# Mutating an antibody Fv against an SgcJ/EcaC family oxidoreductase

Target, an SgcJ/EcaC family oxidoreductase from Synechococcaceae (possibly one domain): MAVLLWLGWATPARAAQACTPINEKEVAQLFDQWNSALASGDADQVVALYSSDALLLPTLSSEPRTSPAGIRDYFNGFLAGEPQGHIDSRSIQLGCNEAMSAGTYSFRFADGHQVKARYTFVYVFSDGRWQIQHHHSSLMPSA

Starting antibody Fv: VH: QVQLVQSGAEVKKPGASVKVSCKASGYNFIWFPIHWVRQAPGQGLEWMGYIDQFAGEAKYNEKFRGKATMTSDTSASTAYMELSSLRSDDTAVYYCARLHDKKTRSGYWGQGTTVTVSS VL: DIVMTQSPSTLSASVGDRVTITCKASQDVSNYLAWYQQKPGKAPKLLISDATKLASGVPSRFSGSGSGTEFTLTISSLQPDDFATYFCQQLDSDPQTFGQGTKLEIK

Predicted structure:
């Protein structure tokens, strides 16, 4: 019985990209990390949670922030009011090395005022850690 | 340098209305709500509410809902408070304020506007 | 509404004295508390924010302490410029509310 070996030039199959495990509780903790960075009052600590290519569409500025410097500039202003964030509603969707958290949150500031907003965070696993790649925040529409 | 400059004193009769202005300078007006606080003669301070200039919405102490209307003109960096249907117990000094700024560790208050309601 | 109760209502003291003013909240306000100084005919001036943080340009003889429901403003060595009325304010819950004031007057 002769066994014929195929000697064709096949391109190597790409190995499936491994997905870093994460669950909804761990994605929720990414918000807690971001919220803790706000409490530090240091814009650089907040910026460090964003990927270098992140996009921020912030609640309190019409200007999209497309660079670490632009994101830092926004949070220099935002942190001056000493915000504390609270999730009001949250929906999490998991993908391979990617997660989305969307919902509503509010911020209470040191002067006692609140901002209520809708949000989307898109997180990606890159450089050995979960980072914010996209953050959209917009005011709750008025009645 | 942050400043809040209010309009001048007003003398009104019962039933009239008054609009107090608060012009802000030295910072990005839209970032920080303007709060309104009143002080009746010989009395303490009473929080009336604030205008959120970015959203264009006011938040009121329920005691003043219907009495006070808080607005802003962002192009003029000016907040306004209108008091309607004035009564003698509306006689007070009315302050505008930006209550807190972490960077400067400061609060900023206007000089106050005296509103006197008398017949 | 959160009631802010200051004590004493009036305090007589001499230059150089250490004075203490207390403010009690009817419910927990965390550290969302400010202290103000007000002189006759003038707007309030912020002294302390977040219960303990000294405002810019305020002398270090002023200090704030407390959290939750009990708060204290201390002046370690009273100066002539310190004779005024002092207010606390909670900023935790709407409506924001002030204490009734403490008048600090020269003995």
């Amino acid at each position: 019985m002769a066994v014929l070996l195929w000697l064709g030039w096949a391109t190597p199959a790409r190995a499936a990209q491994a997905c870093t495990p994460i669950n909804e509780k761990e994605v929720a903790q990414l918000f807690d990390q971001w919220n803790s960075a706000l409490a530090s009052g240091d814009a650089d600590q907040v910026v460090a949670l964003y990927s270098s290519d992140a996009l921020l569409l912030p609640t309190l500025s019409s200007e999209p922030r497309t660079s670490p410097a632009g994101i830092r500039d926004y949070f220099n202003g935002f942190l001056a009011g000493e915000p504390q964030g609270h999730i009001d509603s949250r929906s999490i969707q998991l993908g391979c090395n990617e997660a989305m958290s969307a919902g509503t949150y509010s911020f209470r500031f040191a002067d006692g005022h609140q901002v209520k907003a809708r949000y989307t965070f898109v997180y990606v696993f890159s450089d050995g850690r979960w980072q914010i790649q996209h953050h959209h925040s917009s005011l709750m529409p008025s009645a | 340098q942050v400043q809040l400059v209010q309009s001048g004193a007003e003398v009104k009769k019962p039933g009239a209305s008054v609009k107090v202005s608060c012009k802000a300078s030295g910072y990005n007006f839209i970032w920080f709500p303007i709060h309104w606080v009143r002080q009746a003669p010989g009395q303490g301070l009473e929080w009336m509410g604030y205008i959120d200039q970015f959203a264009g919405e006011a938040k009121y102490n329920e005691k003043f809902r219907g009495k006070a209307t808080m607005t802003s003109d962002t192009s003029a960096s000016t907040a306004y408070m209108e008091l309607s249907s004035l009564r003698s117990d509306d006689t007070a000094v009315y302050y505008c304020a930006r209550l807190h700024d972490k960077k400067t560790r400061s609060g900023y208050w206007g000089q106050g506007t005296t509103v006197t309601v008398s017949s | 509404d959160i009631v802010m109760t200051q004590s004493p209502s009036t305090l007589s003291a001499s230059v150089g004295d250490r004075v203490t003013i207390t403010c009690k909240a009817s419910q927990d306000v965390s550290n969302y508390l400010a202290w103000y100084q007000q002189k006759p005919g003038k707007a309030p001036k912020l002294l302390i924010s977040d219960a303990t943080k000294l405002a810019s340009g305020v002398p270090s003889r002023f200090s704030g302490s407390g959290s939750g429901t009990e708060f204290t403003l201390t002046i370690s060595s009273l100066q002539p410029d310190d004779f005024a009325t002092y207010f606390c304010q909670q900023l935790d819950s709407d409506p924001q509310t002030f204490g009734q004031g403490t008048k600090l007057e020269i003995k």

Numbering runs sequentially along each chain, rather than by an antibody scheme. All structures and all gains, losses and neutral effects described here are computed estimates, not measurements.

The target site includes a helix bearing Y74, G77, F78 and A80, the acidic loop residues E82 and D111, and the strand residues R108, H113 and L139. Heavy-chain W31 lies against the helix, heavy-chain H100 spans the two acids, and heavy-chain H35 hydrogen-bonds to target D111. Each variant is built on and compared with the reference, the best design so far.

## Light-chain Q to K at position 96

Modelling places this mutation far below the reference. Light-chain Q96 hydrogen-bonds to the backbone of target D111, whereas the lysine variant has no reliable binding pose. The longer, charged side chain probably cannot reproduce the amide's geometry. Glutamine stays.

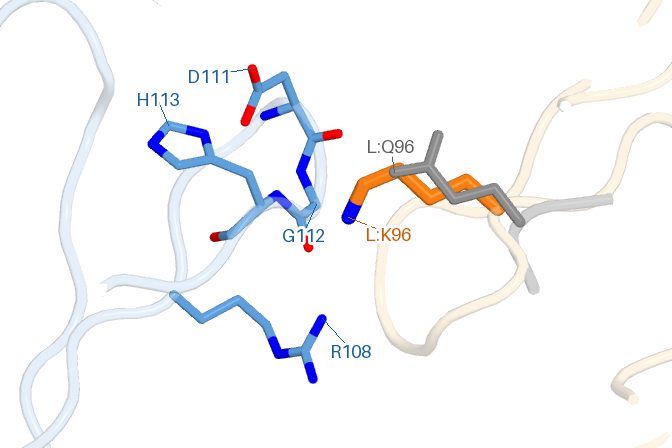
Light-chain Q to K at position 96, overlaid on the reference pose near target R108, D111 and H113, with the old side chain gray, the new orange and target residues blue. Throughout, dashed lines are the polar contacts of just the one model drawn; only those that persist from model to model count as bonds in the text.

## Heavy-chain F to W at position 32, P to S at 33 and L to K at 99

Applied together, these mutations are predicted to be highly detrimental to binding. The original residues touch target A80, H113 and D111, respectively. Lysine might seem a natural partner for D111, but no dependable complex emerges, and the cause cannot be assigned to one mutation. None is kept.

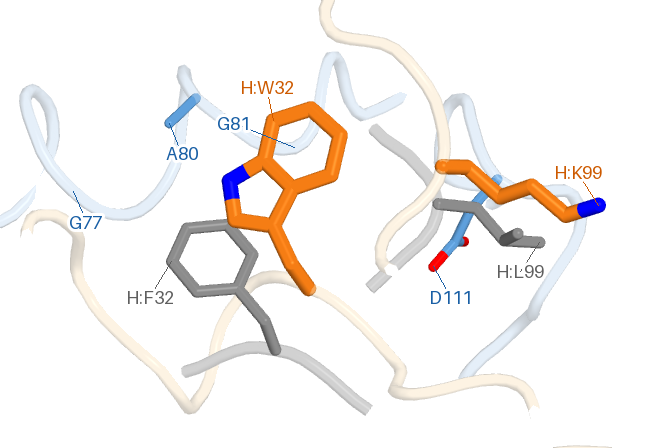
Heavy-chain F to W at position 32 and L to K at 99, with target G77, A80, G81 and D111.

## Heavy-chain W to Y at position 31 and Y to F at 50; light-chain S to K at 93

Predicted affinity declines steeply with this combination. In the reference, heavy-chain W31 covers target L60, Y74, G77 and F78, heavy-chain Y50 meets target H113, and light-chain S93 grazes target R108. Tyrosine may cover the nonpolar patch less fully than tryptophan, although the variant's placement is too uncertain to tell. The reference stands.

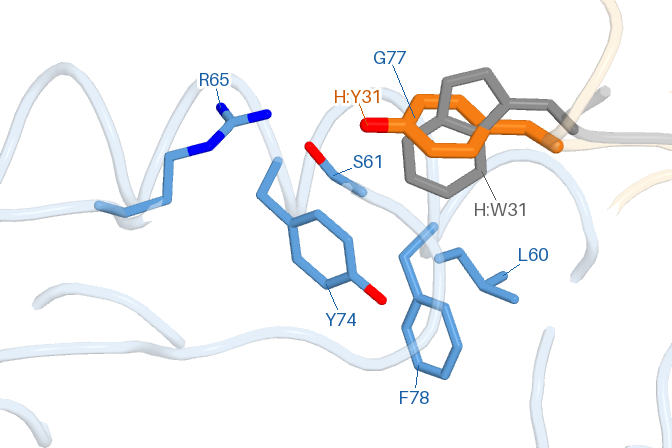
Heavy-chain W to Y at position 31, with target L60, Y74, G77 and F78.

## Heavy-chain I to T at position 30, F to H at 54 and H to R at 100

The calculation puts this variant about level with the reference. Neither residue at position 30 makes a lasting contact. Heavy-chain F54 rests on target T59, L60 and L139; histidine keeps only L60 but hydrogen-bonds to its backbone. At position 100, arginine replaces a hydrogen bond to target E82 with a salt bridge and still touches A110 and D111. These exchanges may be individually neutral or may cancel. None is carried forward.

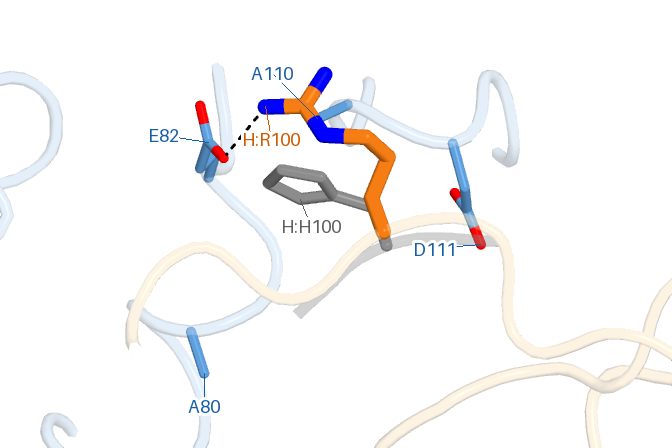
Heavy-chain H to R at position 100, with target E82, A110 and D111.

## Heavy-chain F to G at position 54 and K to R at 102

In this binder, the pair is predicted to benefit binding. Heavy-chain R102 preserves lysine's contacts with target G41, A80 and E82, including the main-chain hydrogen bond to A80, and adds hydrogen bonds to the backbones of A39 and L79. Its branched guanidinium group is well suited to bridging carbonyls.

Glycine gives up the contacts of heavy-chain F54, while neighbouring A55 settles against target L139. Either mutation could contribute, and both enter the new reference.

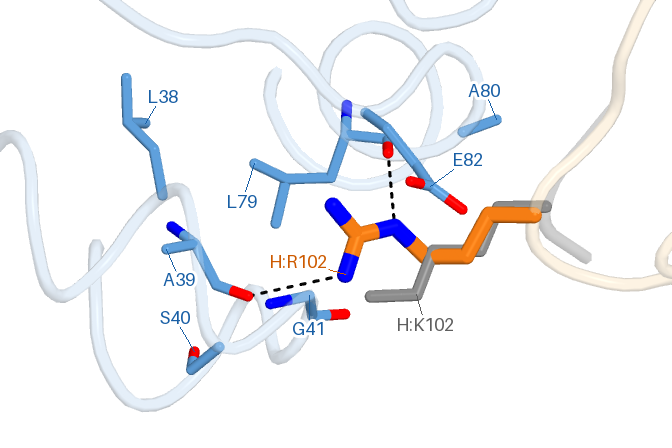
Heavy-chain K to R at position 102, with target A39, G41, L79, A80 and E82.

## Heavy-chain P to K at position 33 and Y to N at 50; light-chain L to Y at 91

Expected affinity falls far below that of the reference. Heavy-chain P33 and Y50 both lie against target H113, Y50 also bonds to the target Q114 backbone, and light-chain L91 touches target D111. Reshaping three contacts along this short stretch plausibly spoils the fit, but there is no trustworthy pose to inspect. The variant is discarded.

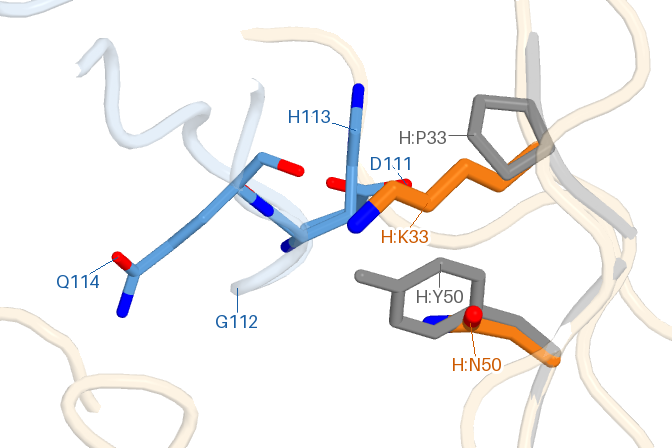
Heavy-chain P to K at position 33 and Y to N at 50, overlaid on the reference pose near target D111, H113 and Q114.

## Heavy-chain Y to F at position 50, A to K at 55 and H to P at 100

Modelling ranks this set far beneath the reference and leaves its pose unresolved. Phenylalanine lacks the hydroxyl for bonding to target Q114, and lysine puts a charge where alanine meets nonpolar target L139. Proline cannot supply histidine's hydrogen bond to target E82 and may distort the loop. Any of these could matter, and none is retained.

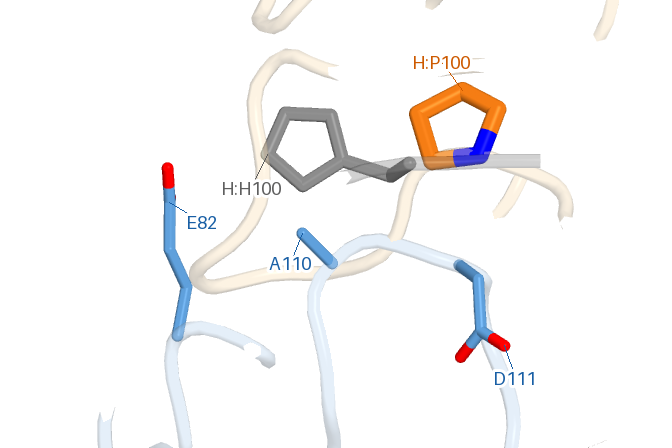
Heavy-chain H to P at position 100, overlaid on the reference pose near target E82, A110 and D111.

## Heavy-chain H to Y at position 100; light-chain L to Q at 91 and D to Y at 92

Together, these mutations are predicted to harm binding severely. They alter the residues that bond to target E82, touch D111 and make a main-chain hydrogen bond to R108, respectively. Without a credible model of the new interface, their effects cannot be traced. The reference is unchanged.

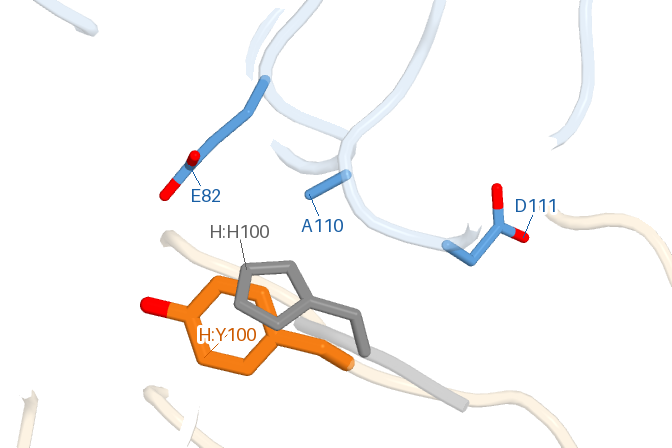
Heavy-chain H to Y at position 100, with target E82, A110 and D111.

## Light-chain L to R at position 91

Computed affinity improves with this single mutation. Like leucine, arginine lies against target D111, but it also hydrogen-bonds to the backbone of target A110. Its hydrocarbon stem probably preserves the packing while its tip adds a polar contact, and positive charge may suit the acidic surroundings. This variant becomes the reference.

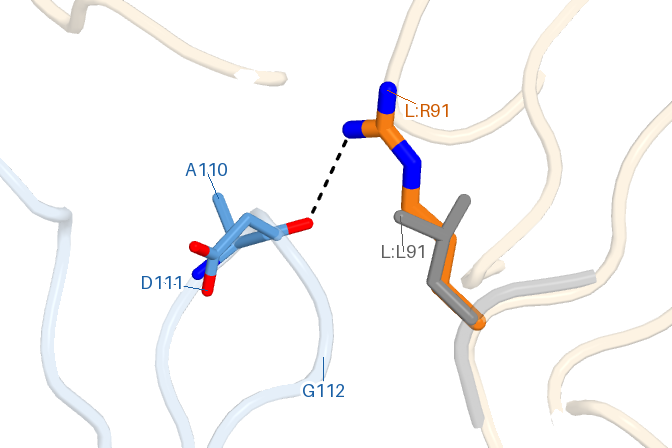
Light-chain L to R at position 91, with target A110, D111 and G112.

## Heavy-chain R to F at position 102

The prediction places this mutation below the reference. Phenylalanine keeps the contacts with target G41, A80 and E82 and the main-chain bond to A80. It loses arginine's hydrogen bonds to the target backbone, here at L38 and L79, which suggests that packing alone is a poorer match. Arginine stays.

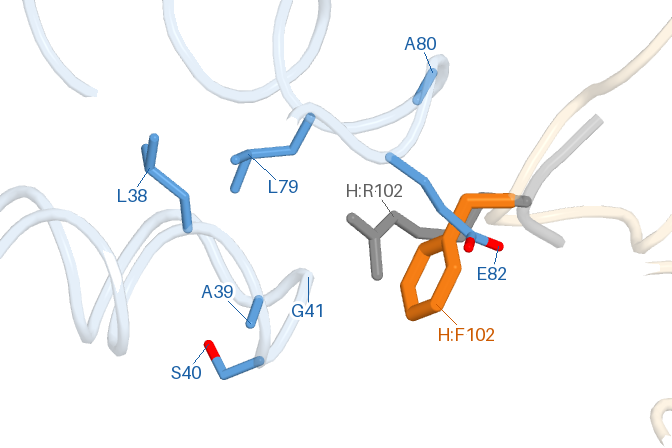
Heavy-chain R to F at position 102, with target L38, G41, L79, A80 and E82.

## Heavy-chain F to H at position 32, P to A at 33 and Q to P at 53

Applied to the reference, these mutations are expected to favor binding. Heavy-chain H32 and A33 touch target A80 and H113 as their predecessors do, and position 53 still has no persistent contact.

The differences lie elsewhere. Heavy-chain H100 trades contact with target D111 for G81, light-chain R91 gains a main-chain hydrogen bond to target R108, and heavy-chain R102 loses its packing against target G41 and A80. Removing one proline and adding another may reshape the loops, but the contacts do not clearly explain the gain. All three mutations are carried forward.

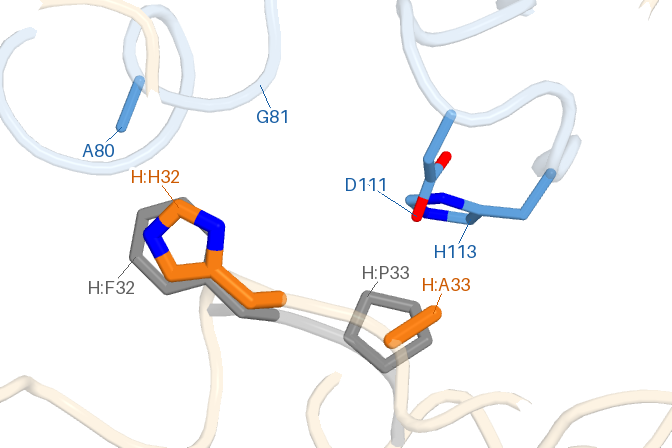
Heavy-chain P to A at position 33 and F to H at 32, with target A80, G81, D111 and H113.

## Heavy-chain A to L at position 55 and R to D at 105

Predicted affinity declines from the reference. Leucine extends alanine's contact with target L139 to T59, L60 and V115, while heavy-chain E57 and H100 gain contacts with target L139 and D111, respectively. However, heavy-chain R105 forms a salt bridge with target E82 in the reference, and aspartate puts a negative charge there instead. The charge reversal probably outweighs the added packing. Neither mutation is kept.

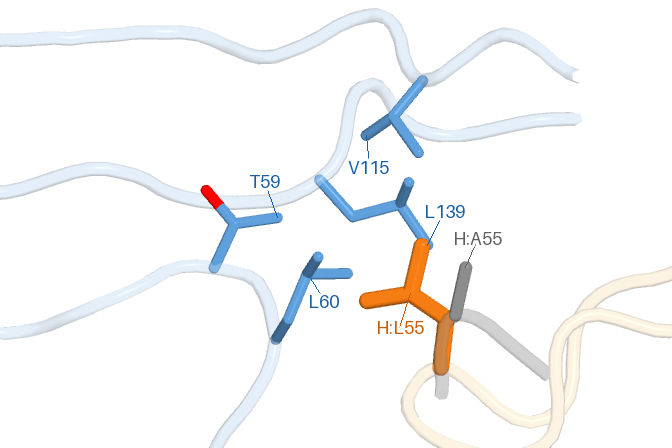
Heavy-chain A to L at position 55, with target T59, L60, V115 and L139.

## Heavy-chain D to S at position 52 and H to Y at 100

Modelling puts this pair far below the reference. Position 52 only brushes the target before and after. Heavy-chain Y100 retains target A110 but loses histidine's contacts with G81 and E82, including the hydrogen bond.

Around target E82, heavy-chain R102 takes over the salt bridge from R105, K103 adds a main-chain hydrogen bond, and negatively charged D101 draws close. Heavy-chain R102 also loses its bond to target L79. The larger ring may force this rearrangement. The reference stands.

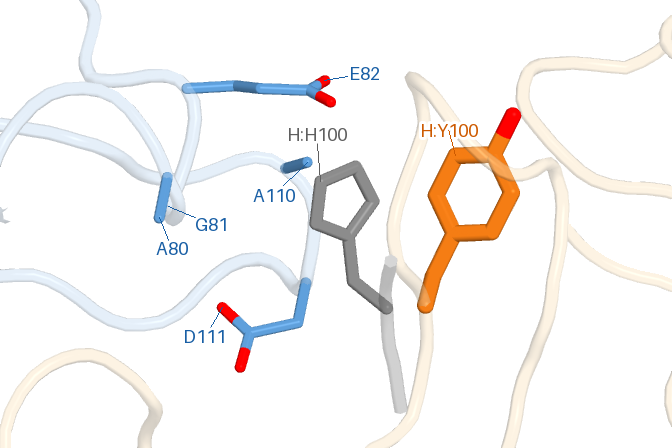
Heavy-chain H to Y at position 100, with target G81, E82, A110 and D111.

## Heavy-chain R to I at position 102 and R to K at 105; light-chain R to V at 91

This combination is predicted to weaken binding greatly. Heavy-chain I102 touches target A80 and E82 and makes a main-chain bond to A80, but lacks arginine's bond to L79. Heavy-chain K105 loses the salt bridge to target E82 despite keeping its charge. Light-chain V91 still meets target D111 but no longer bonds to R108. Heavy-chain H100 also disengages from target G81 and E82, so the decline probably reflects several lost polar contacts. None of the mutations is adopted.

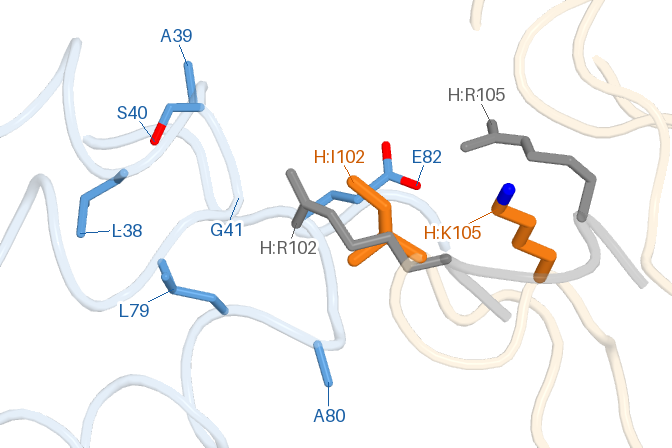
Heavy-chain R to I at position 102 and R to K at 105, with target L79, A80 and E82.

## The final design and what the target favors

The best design overall: VH: QVQLVQSGAEVKKPGASVKVSCKASGYNFIWHAIHWVRQAPGQGLEWMGYIDPGAGEAKYNEKFRGKATMTSDTSASTAYMELSSLRSDDTAVYYCARLHDRKTRSGYWGQGTTVTVSS VL: DIVMTQSPSTLSASVGDRVTITCKASQDVSNYLAWYQQKPGKAPKLLISDATKLASGVPSRFSGSGSGTEFTLTISSLQPDDFATYFCQQRDSDPQTFGQGTKLEIK

It carries heavy-chain F to H at position 32, P to A at 33, Q to P at 53, F to G at 54 and K to R at 102, plus light-chain L to R at 91. It is predicted to bind far better than the starting design, and its interface is modelled with confidence.

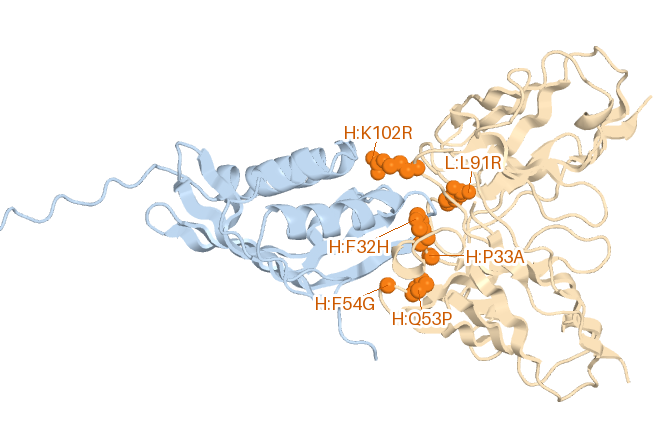
The final complex, with the target pale blue, the binder pale orange and side chains that differ from the start as orange spheres.

The predictions favor hydrogen-bond donors and positive charge around target E82: histidine at heavy-chain 100, where arginine may also be tolerated, and arginines at 102 and 105. Around target D111, they favor light-chain R91 and the neutral amide of light-chain Q96, alongside the unchanged heavy-chain H35. The preferred design also keeps the broad ring of heavy-chain W31 on the target helix, small A33 and aromatic Y50 against target H113, and A55 against target L139.

Single mutations argue against lysine at light-chain 96 and phenylalanine at heavy-chain 102. More tentatively, because the mutations occur in groups, the predictions disfavor tyrosine or proline at heavy-chain 100, an acid at heavy-chain 105, and replacement of heavy-chain W31 or Y50.